Interviewer: The nanobody covers a patch of helix, strand and loop on an ABM domain-containing protein from Rhodospirillales, where hydrophobic side chains lie beside charged ones.

The target sequence is: MSSSVYEIVVYQVTNRESAITARRKAMEATKSYPGFRAYRPLNGLEPLNLMADLIEWDDYESAKAAGEKVKSDPAFAEIFAQISDFKLLAHFTSGKLLSSVDA

The starting nanobody is: EVQLLESGGGLVQPGGSLRLSCAASGRTGKFYLMAWFRQAPGKERELVSEIFLGAEPKYADSVKGRFTISRDNSKNTLYLQMNSLKPEDTAVYYCNAVAYKGDRRYDYWGQGTLVTVSS

Here is the predicted structure of the unmutated complex.
Amino acid sequence: MSSSVYEIVVYQVTNRESAITARRKAMEATKSYPGFRAYRPLNGLEPLNLMADLIEWDDYESAKAAGEKVKSDPAFAEIFAQISDFKLLAHFTSGKLLSSVDA
Amino acid sequence: EVQLLESGGGLVQPGGSLRLSCAASGRTGKFYLMAWFRQAPGKERELVSEIFLGAEPKYADSVKGRFTISRDNSKNTLYLQMNSLKPEDTAVYYCNAVAYKGDRRYDYWGQGTLVTVSS
Repeated sequence: MSSSVYEIVVYQVTNRESAITARRKAMEATKSYPGFRAYRPLNGLEPLNLMADLIEWDDYESAKAAGEKVKSDPAFAEIFAQISDFKLLAHFTSGKLLSSVDA
Repeated sequence: EVQLLESGGGLVQPGGSLRLSCAASGRTGKFYLMAWFRQAPGKERELVSEIFLGAEPKYADSVKGRFTISRDNSKNTLYLQMNSLKPEDTAVYYCNAVAYKGDRRYDYWGQGTLVTVSS
């Protein structure tokens, strides 16, 4: 029961600063979705208009239900309008973390 | 004003194939969700397939492996390739597209194209 599911979304946007603001609205709405754990927004470095979202869910069913719910949630209207090129939406389980402080 | 126009329906024998097209015209903007629905006589309209952004297409169980949805963003056109058709696929097929303009959601529907599968 400890395995979570990670959702990775990657896309390009028309206006970086407007998209960052619009994404914040979507993030706040996502907090109330069943099974939500965490949302790490990521901002591109090359190209600068690239964005990504790393979202953690309790399980795959929660992630799938969230995917259906976002289709009709108006909190996503502004970020959807900003997307100029969609790259990826996929779900993953995690492997063991390797970090500089772990042996 | 956005209009969706379906084409490609017709009469086909079981086992045959058809390719449906849905052309969007007018001030189309970006559609983040495009879909095919169908409605058989006396039945409720049901989802056949959809494309949400760039995510993997979703299919009704009854059409998986036989139908393929695709879209051509440069032509603002949605397609449905229907193979191995069965009499149960007989229905009016509707194109659906969804966009936001500001904070308002707009659902657009075509008038439908009839597919008849019979021997």

How do they meet?

Designer: Binder Y32 in CDR1, with F52 and L53 in CDR2, gathers around target F80. Binder E50 and K58 form salt bridges with target K71 and E68, respectively, while CDR3 lies over target S72, P74 and A77. Numbering runs sequentially along each chain, not by an antibody scheme. Every structure and outcome here is computed, and none is measured. Each variant is compared with the template, the best design so far.

Interviewer: What does Y32R+F52I do?

Designer: It is predicted to impair binding severely. The original rings both rest on target K71 and F80, and Y32 hydrogen-bonds to the K71 backbone. The variant has no reliable pose. Lost aromatic packing is a plausible cause, but neither mutation can be singled out.

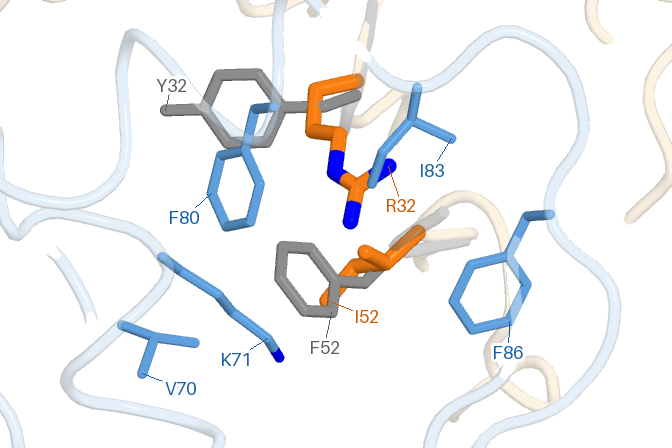
Y32R+F52I laid onto the earlier pose near target K71 and F80, with old side chains gray, new ones orange and target residues blue. In every panel, a dashed line is a polar contact in that particular model; the text follows the consensus of the predictions, so the two can differ.

Interviewer: And F52L+Y100W?

Designer: This pair is also predicted to impair binding greatly. Leucine removes the ring against target V70, K71 and F80, while tryptophan enlarges the one over P74 and A77. With no dependable placement for the nanobody, the cause stays open.

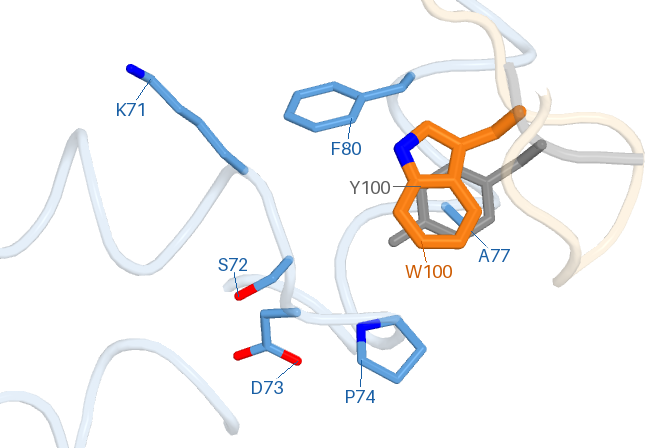
Y100W beside target P74, A77 and F80.

Interviewer: What about Y100R alone?

Designer: Arginine is predicted to impair binding sharply. Tyrosine lies on target P74 and A77, whereas the variant has no clear pose. That nonpolar stretch of helix probably suits a flat ring better than a flexible, charged chain.

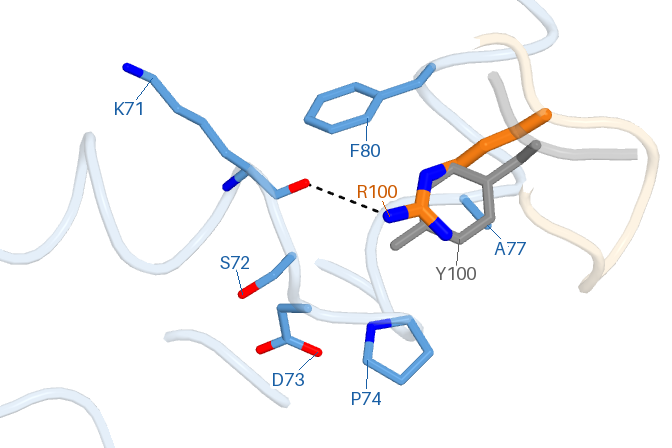
Y100R near target P74, A77 and F80.

Interviewer: How does L53F fare?

Designer: It is predicted to improve binding greatly and becomes the template. Leucine touches target F80 and F86; phenylalanine keeps both and reaches I83. Binder F52 also gains target F86 and L89, and binder L33 meets target K71. The larger ring seems to fill the hydrophobic space between helix and strand more completely.

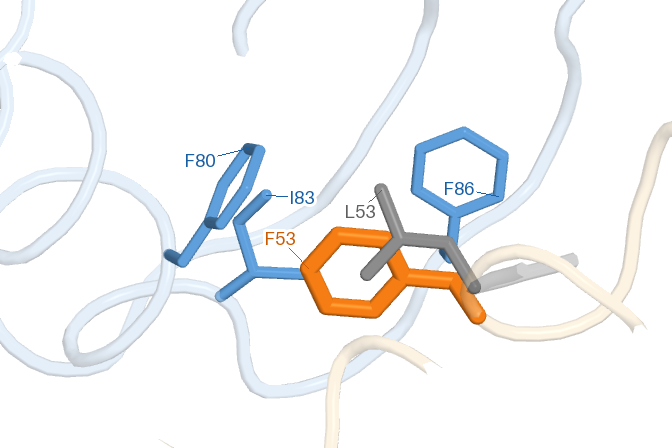
L53F among target F80, I83 and F86.

Interviewer: What comes of E50D+A55I, both in CDR2?

Designer: Together they are predicted to improve binding, and both join the template. The shorter acid keeps the salt bridge to target K71 and remains near the like-charged E68. Isoleucine extends alanine's contact with target F86 to L88, and binder K58 now leans against target E68. Either mutation could supply the benefit.

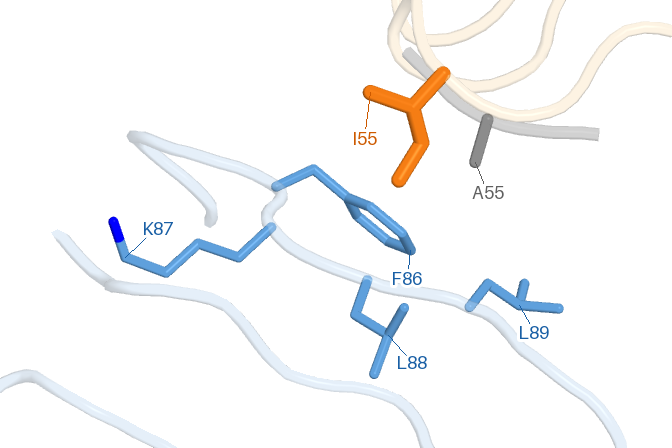
A55I beside target F86, K87, L88 and L89.

Interviewer: And L33F in CDR1?

Designer: That is predicted to impair binding heavily. Leucine sits against target K71, and with phenylalanine no convincing complex emerges. There may be too little room for a rigid ring beside that lysine.

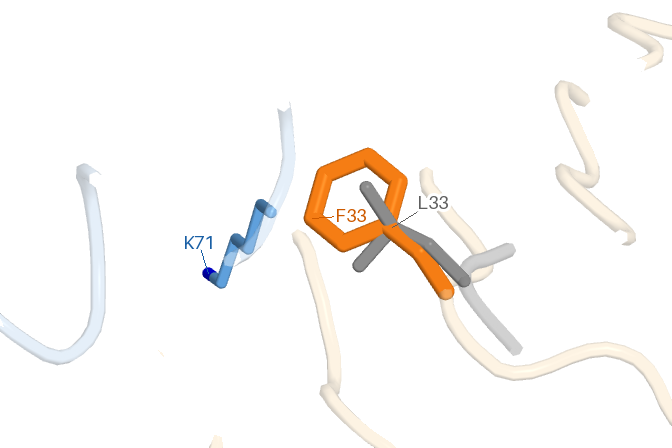
L33F next to target K71.

Interviewer: What happens with Y32R+L33E?

Designer: The combination is predicted to impair binding severely. Both original residues touch target K71, and tyrosine also covers F80. Glutamate could in principle pair with the lysine, but there is no trustworthy pose to show it. Charged replacements may sacrifice packing along the lysine's hydrocarbon stem.

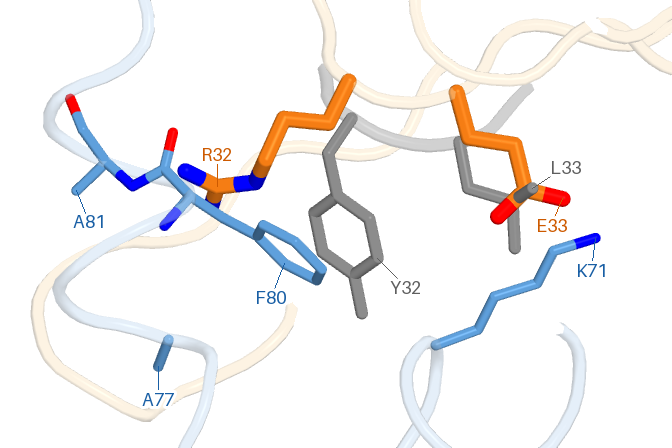
Y32R+L33E near target K71, A77 and F80.

Interviewer: How about I55L+R105E?

Designer: They are predicted to impair binding by a wide margin. Isoleucine rests on target F86 and L88, while the CDR3 arginine only grazes K71 and S72. The variant cannot be placed reliably, so altered branching and reversed charge both remain suspects.

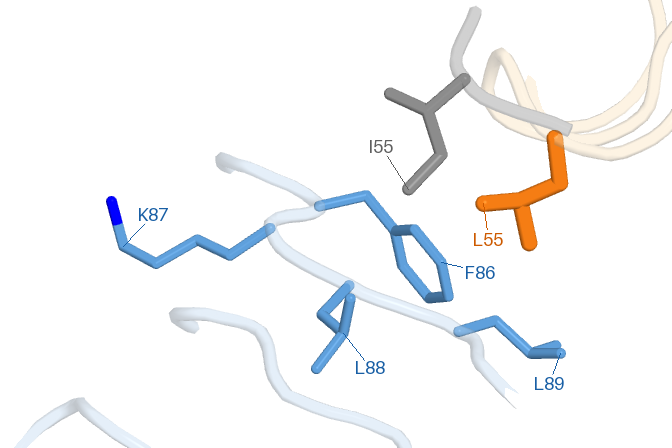
I55L along target F86, K87, L88 and L89.

Interviewer: What does D50N do?

Designer: It is predicted to impair binding. Asparagine has nearly the same shape but no charge, so the salt bridge to target K71 becomes a hydrogen bond. Attraction to K71 apparently outweighs any repulsion from target E68.

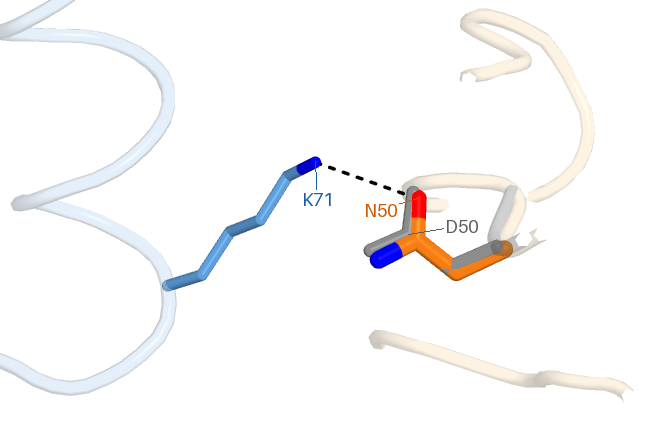
D50N beside target K71.

Interviewer: And D50Q+Y100I?

Designer: This variant is predicted to impair binding strongly. Glutamine likewise trades the salt bridge for a hydrogen bond. In the template, Y100 covers target P74, A77 and F80 and hydrogen-bonds to the D73 backbone; isoleucine reaches only A77 and A81. Both losses may contribute.

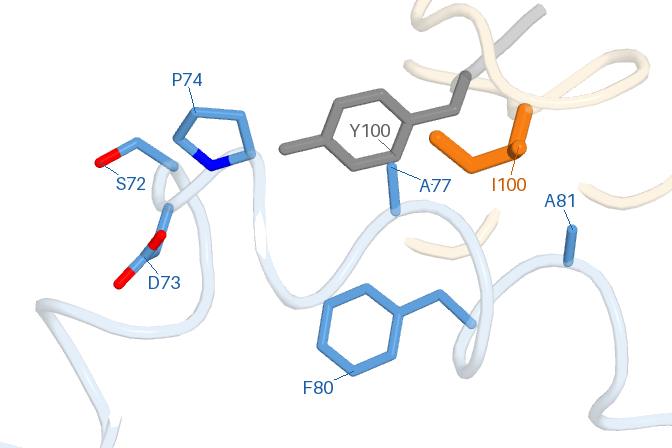
Y100I near target D73, P74, A77, F80 and A81.

Interviewer: What about E56T+Y100W?

Designer: These are predicted to improve binding, and the template takes both. Tryptophan gives up the backbone hydrogen bond but spreads across target S72, D73, P74, A77 and F80. In CDR2, glutamate lies against target L89, whereas threonine merely brushes F86 and L89, and binder I55 loses target L88. The broader ring is a plausible source of the gain, though it is not isolated. Since tryptophan is tolerated here, F52L looks the likelier culprit in F52L+Y100W.

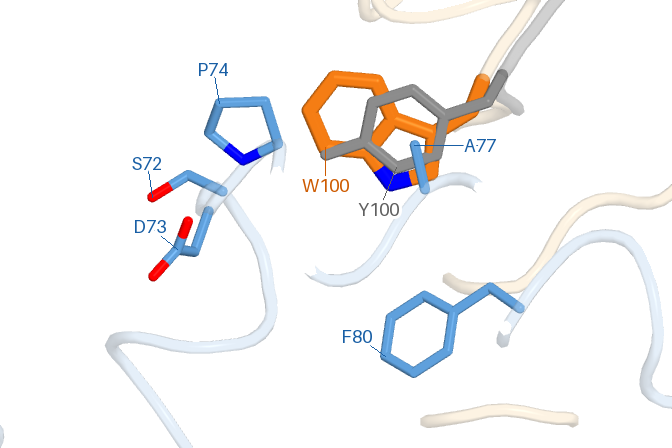
Y100W with target S72, D73, P74, A77 and F80.

Interviewer: How does Y32Q+W100I turn out?

Designer: It is predicted to impair binding greatly. Glutamine loses tyrosine's hold on target K71 and hardly reaches F80 and A81, while isoleucine retains only A77 and F80. Other contacts shift, with binder R105 gaining a hydrogen bond to the target K71 backbone, but this apparently cannot make up for the missing rings.

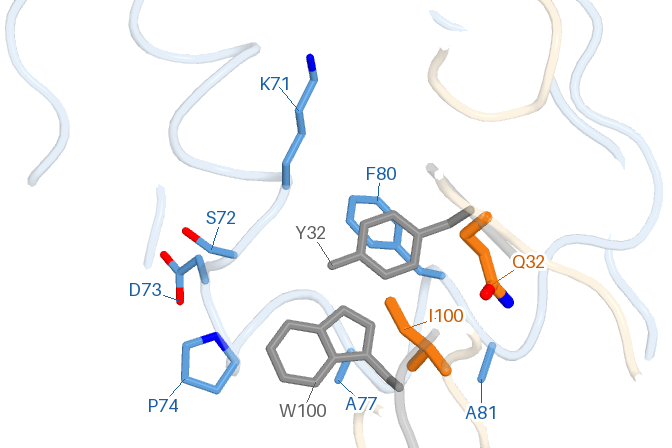
Y32Q+W100I near target K71, P74, A77 and F80.

Interviewer: And K30R in CDR1?

Designer: Binding is predicted to stay about the same, so the template keeps lysine. Its hydrogen bonds to the backbone of target A81 and I83 give way to glancing contact with I83 and S84, while binder F52 picks up target V70. Those bonds may contribute little, or the new packing may offset their loss.

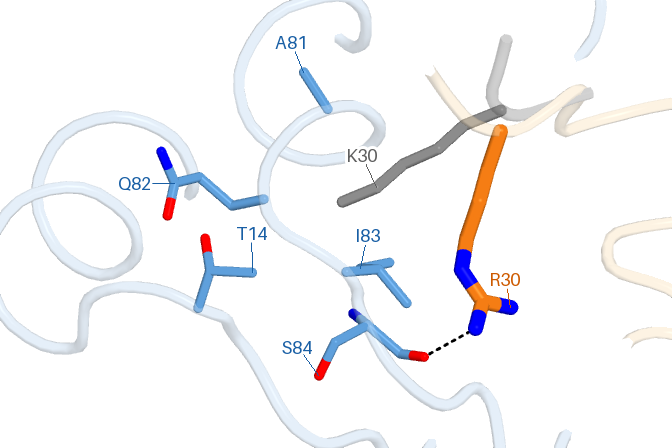
K30R near target A81, I83 and S84.

Interviewer: What follows from Y32N+L33M?

Designer: The pair is predicted to impair binding drastically. The template's contacts here are with target K71 and F80, and the variant yields no credible pose. Asparagine is probably too short to span them as tyrosine does, although methionine may share the blame.

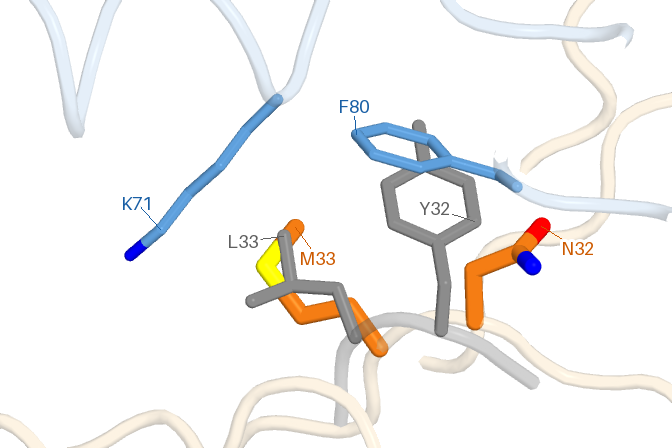
Y32N+L33M beside target K71 and F80.

Interviewer: What about K58P+R105K?

Designer: It too is predicted to impair binding severely. Binder K58 pairs with target E68, and binder R105 touches target S72. The new pose is uncertain, but proline cannot form that salt bridge and may distort the backbone. The milder lysine swap cannot be cleared either.

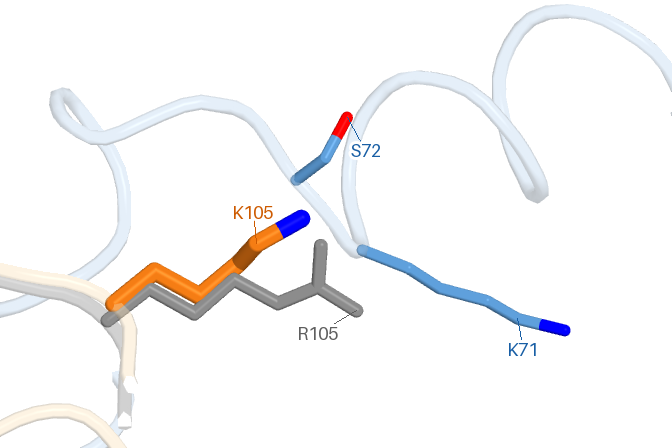
R105K near target K71 and S72.

Interviewer: And F53D?

Designer: Aspartate is predicted to impair binding sharply. Of target F80, I83 and F86, it keeps only F86. Binder F52 also loses target F86 and L89, and binder Y32 loses its backbone hydrogen bond. A small, charged group that is costly to bury seems to unsettle the whole hydrophobic cluster.

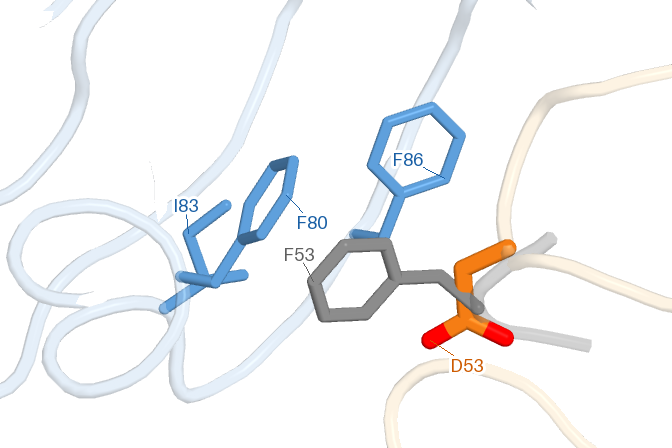
F53D among target F80, I83 and F86.

Interviewer: How does K30L+F53Y fare?

Designer: That variant is predicted to impair binding greatly. Leucine cannot make lysine's hydrogen bonds and just skims target I83, while tyrosine touches the same target residues as phenylalanine. The contacts do not explain so large a drop, given that K30R sheds those bonds harmlessly. A buried hydroxyl or the lost positive charge might matter.

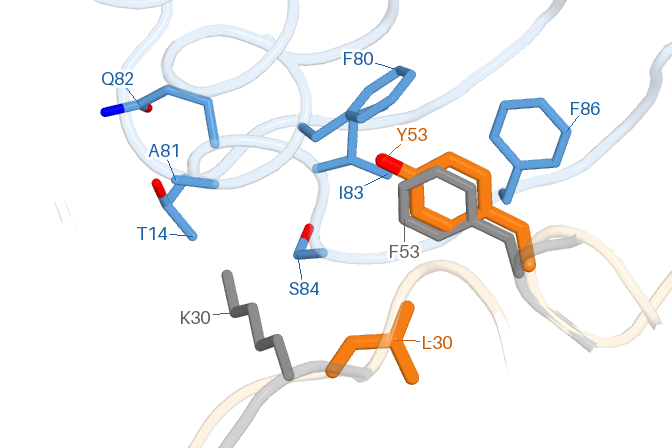
K30L+F53Y near target F80, A81, I83 and F86.

Interviewer: What does F52M+I55L do?

Designer: It is predicted to impair binding. Methionine keeps target F80 and meets K71, but gives up F86 and L89. Leucine keeps target F86 and adds K87, and binder T56 settles against target L89. The ring's fit against the strand may be hard to replace, though the effects are not separated.

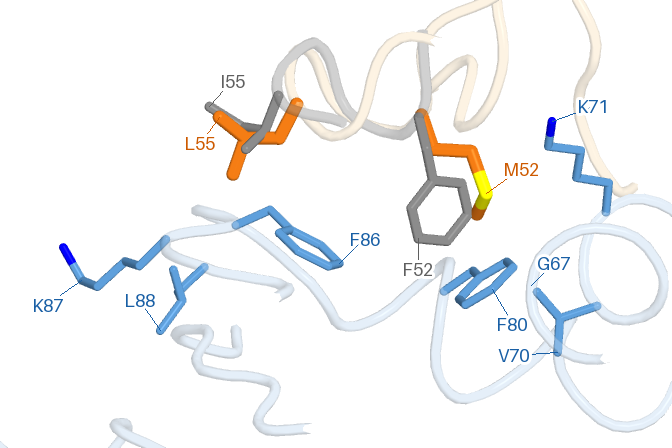
F52M+I55L near target K71, F80, F86 and K87.

Interviewer: And D50E+R105D?

Designer: Together they are predicted to impair binding severely. The template residues contact target K71 and S72, respectively, and the variant has no settled pose. Glutamate makes the K71 salt bridge in the starting design, so suspicion falls on R105D. That would fit I55L+R105E, although arginine's modest contact does not explain the sensitivity.

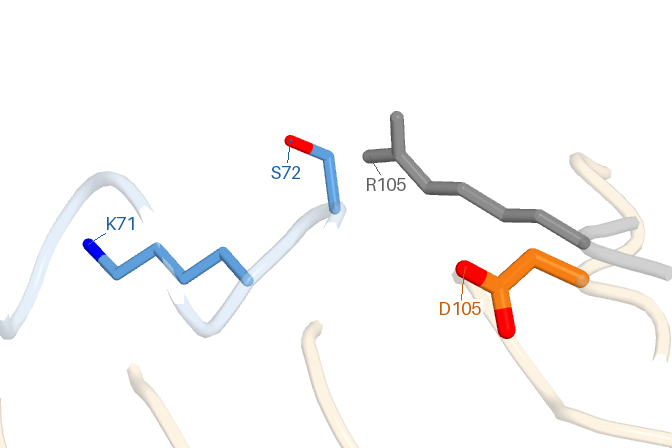
R105D laid onto the earlier pose near target K71 and S72.

Interviewer: Which design is best overall?

Designer: The template carrying E50D+L53F+A55I+E56T+Y100W. That set is predicted to improve binding greatly over the start, and the interface is modelled with confidence.

Its sequence is: EVQLLESGGGLVQPGGSLRLSCAASGRTGKFYLMAWFRQAPGKERELVSDIFFGITPKYADSVKGRFTISRDNSKNTLYLQMNSLKPEDTAVYYCNAVAWKGDRRYDYWGQGTLVTVSS

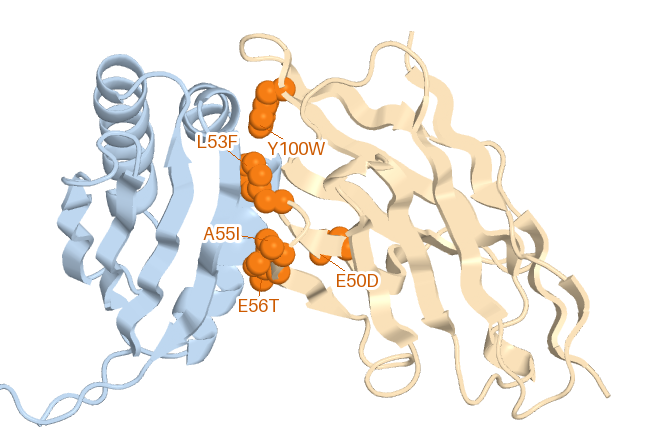
The whole final complex, with the target pale blue, the binder pale orange and side chains that differ from the start as orange spheres.

Interviewer: What does this target want from a binder?

Designer: The predictions favor aromatic rings around target F80. The clearest case is phenylalanine at binder position 53, which also reaches target I83 and F86. Alongside it they favor binder F52 against the strand, Y32 spanning target K71 and F80, and a broad ring at 100 over target P74 and A77. Support for Y32, F52, I55 and tryptophan specifically comes only from paired mutations.

At the charged edge, they favor an acid at binder 50 and leucine at 33 for target K71, with lysine at 58 for target E68. Binder position 30 accepts lysine or arginine. They disfavor aspartate at 53, arginine at 100, phenylalanine at 33 and a neutral amide at 50, and, less certainly, acids at 105, proline at 58 and nonaromatic replacements at 32 or 52.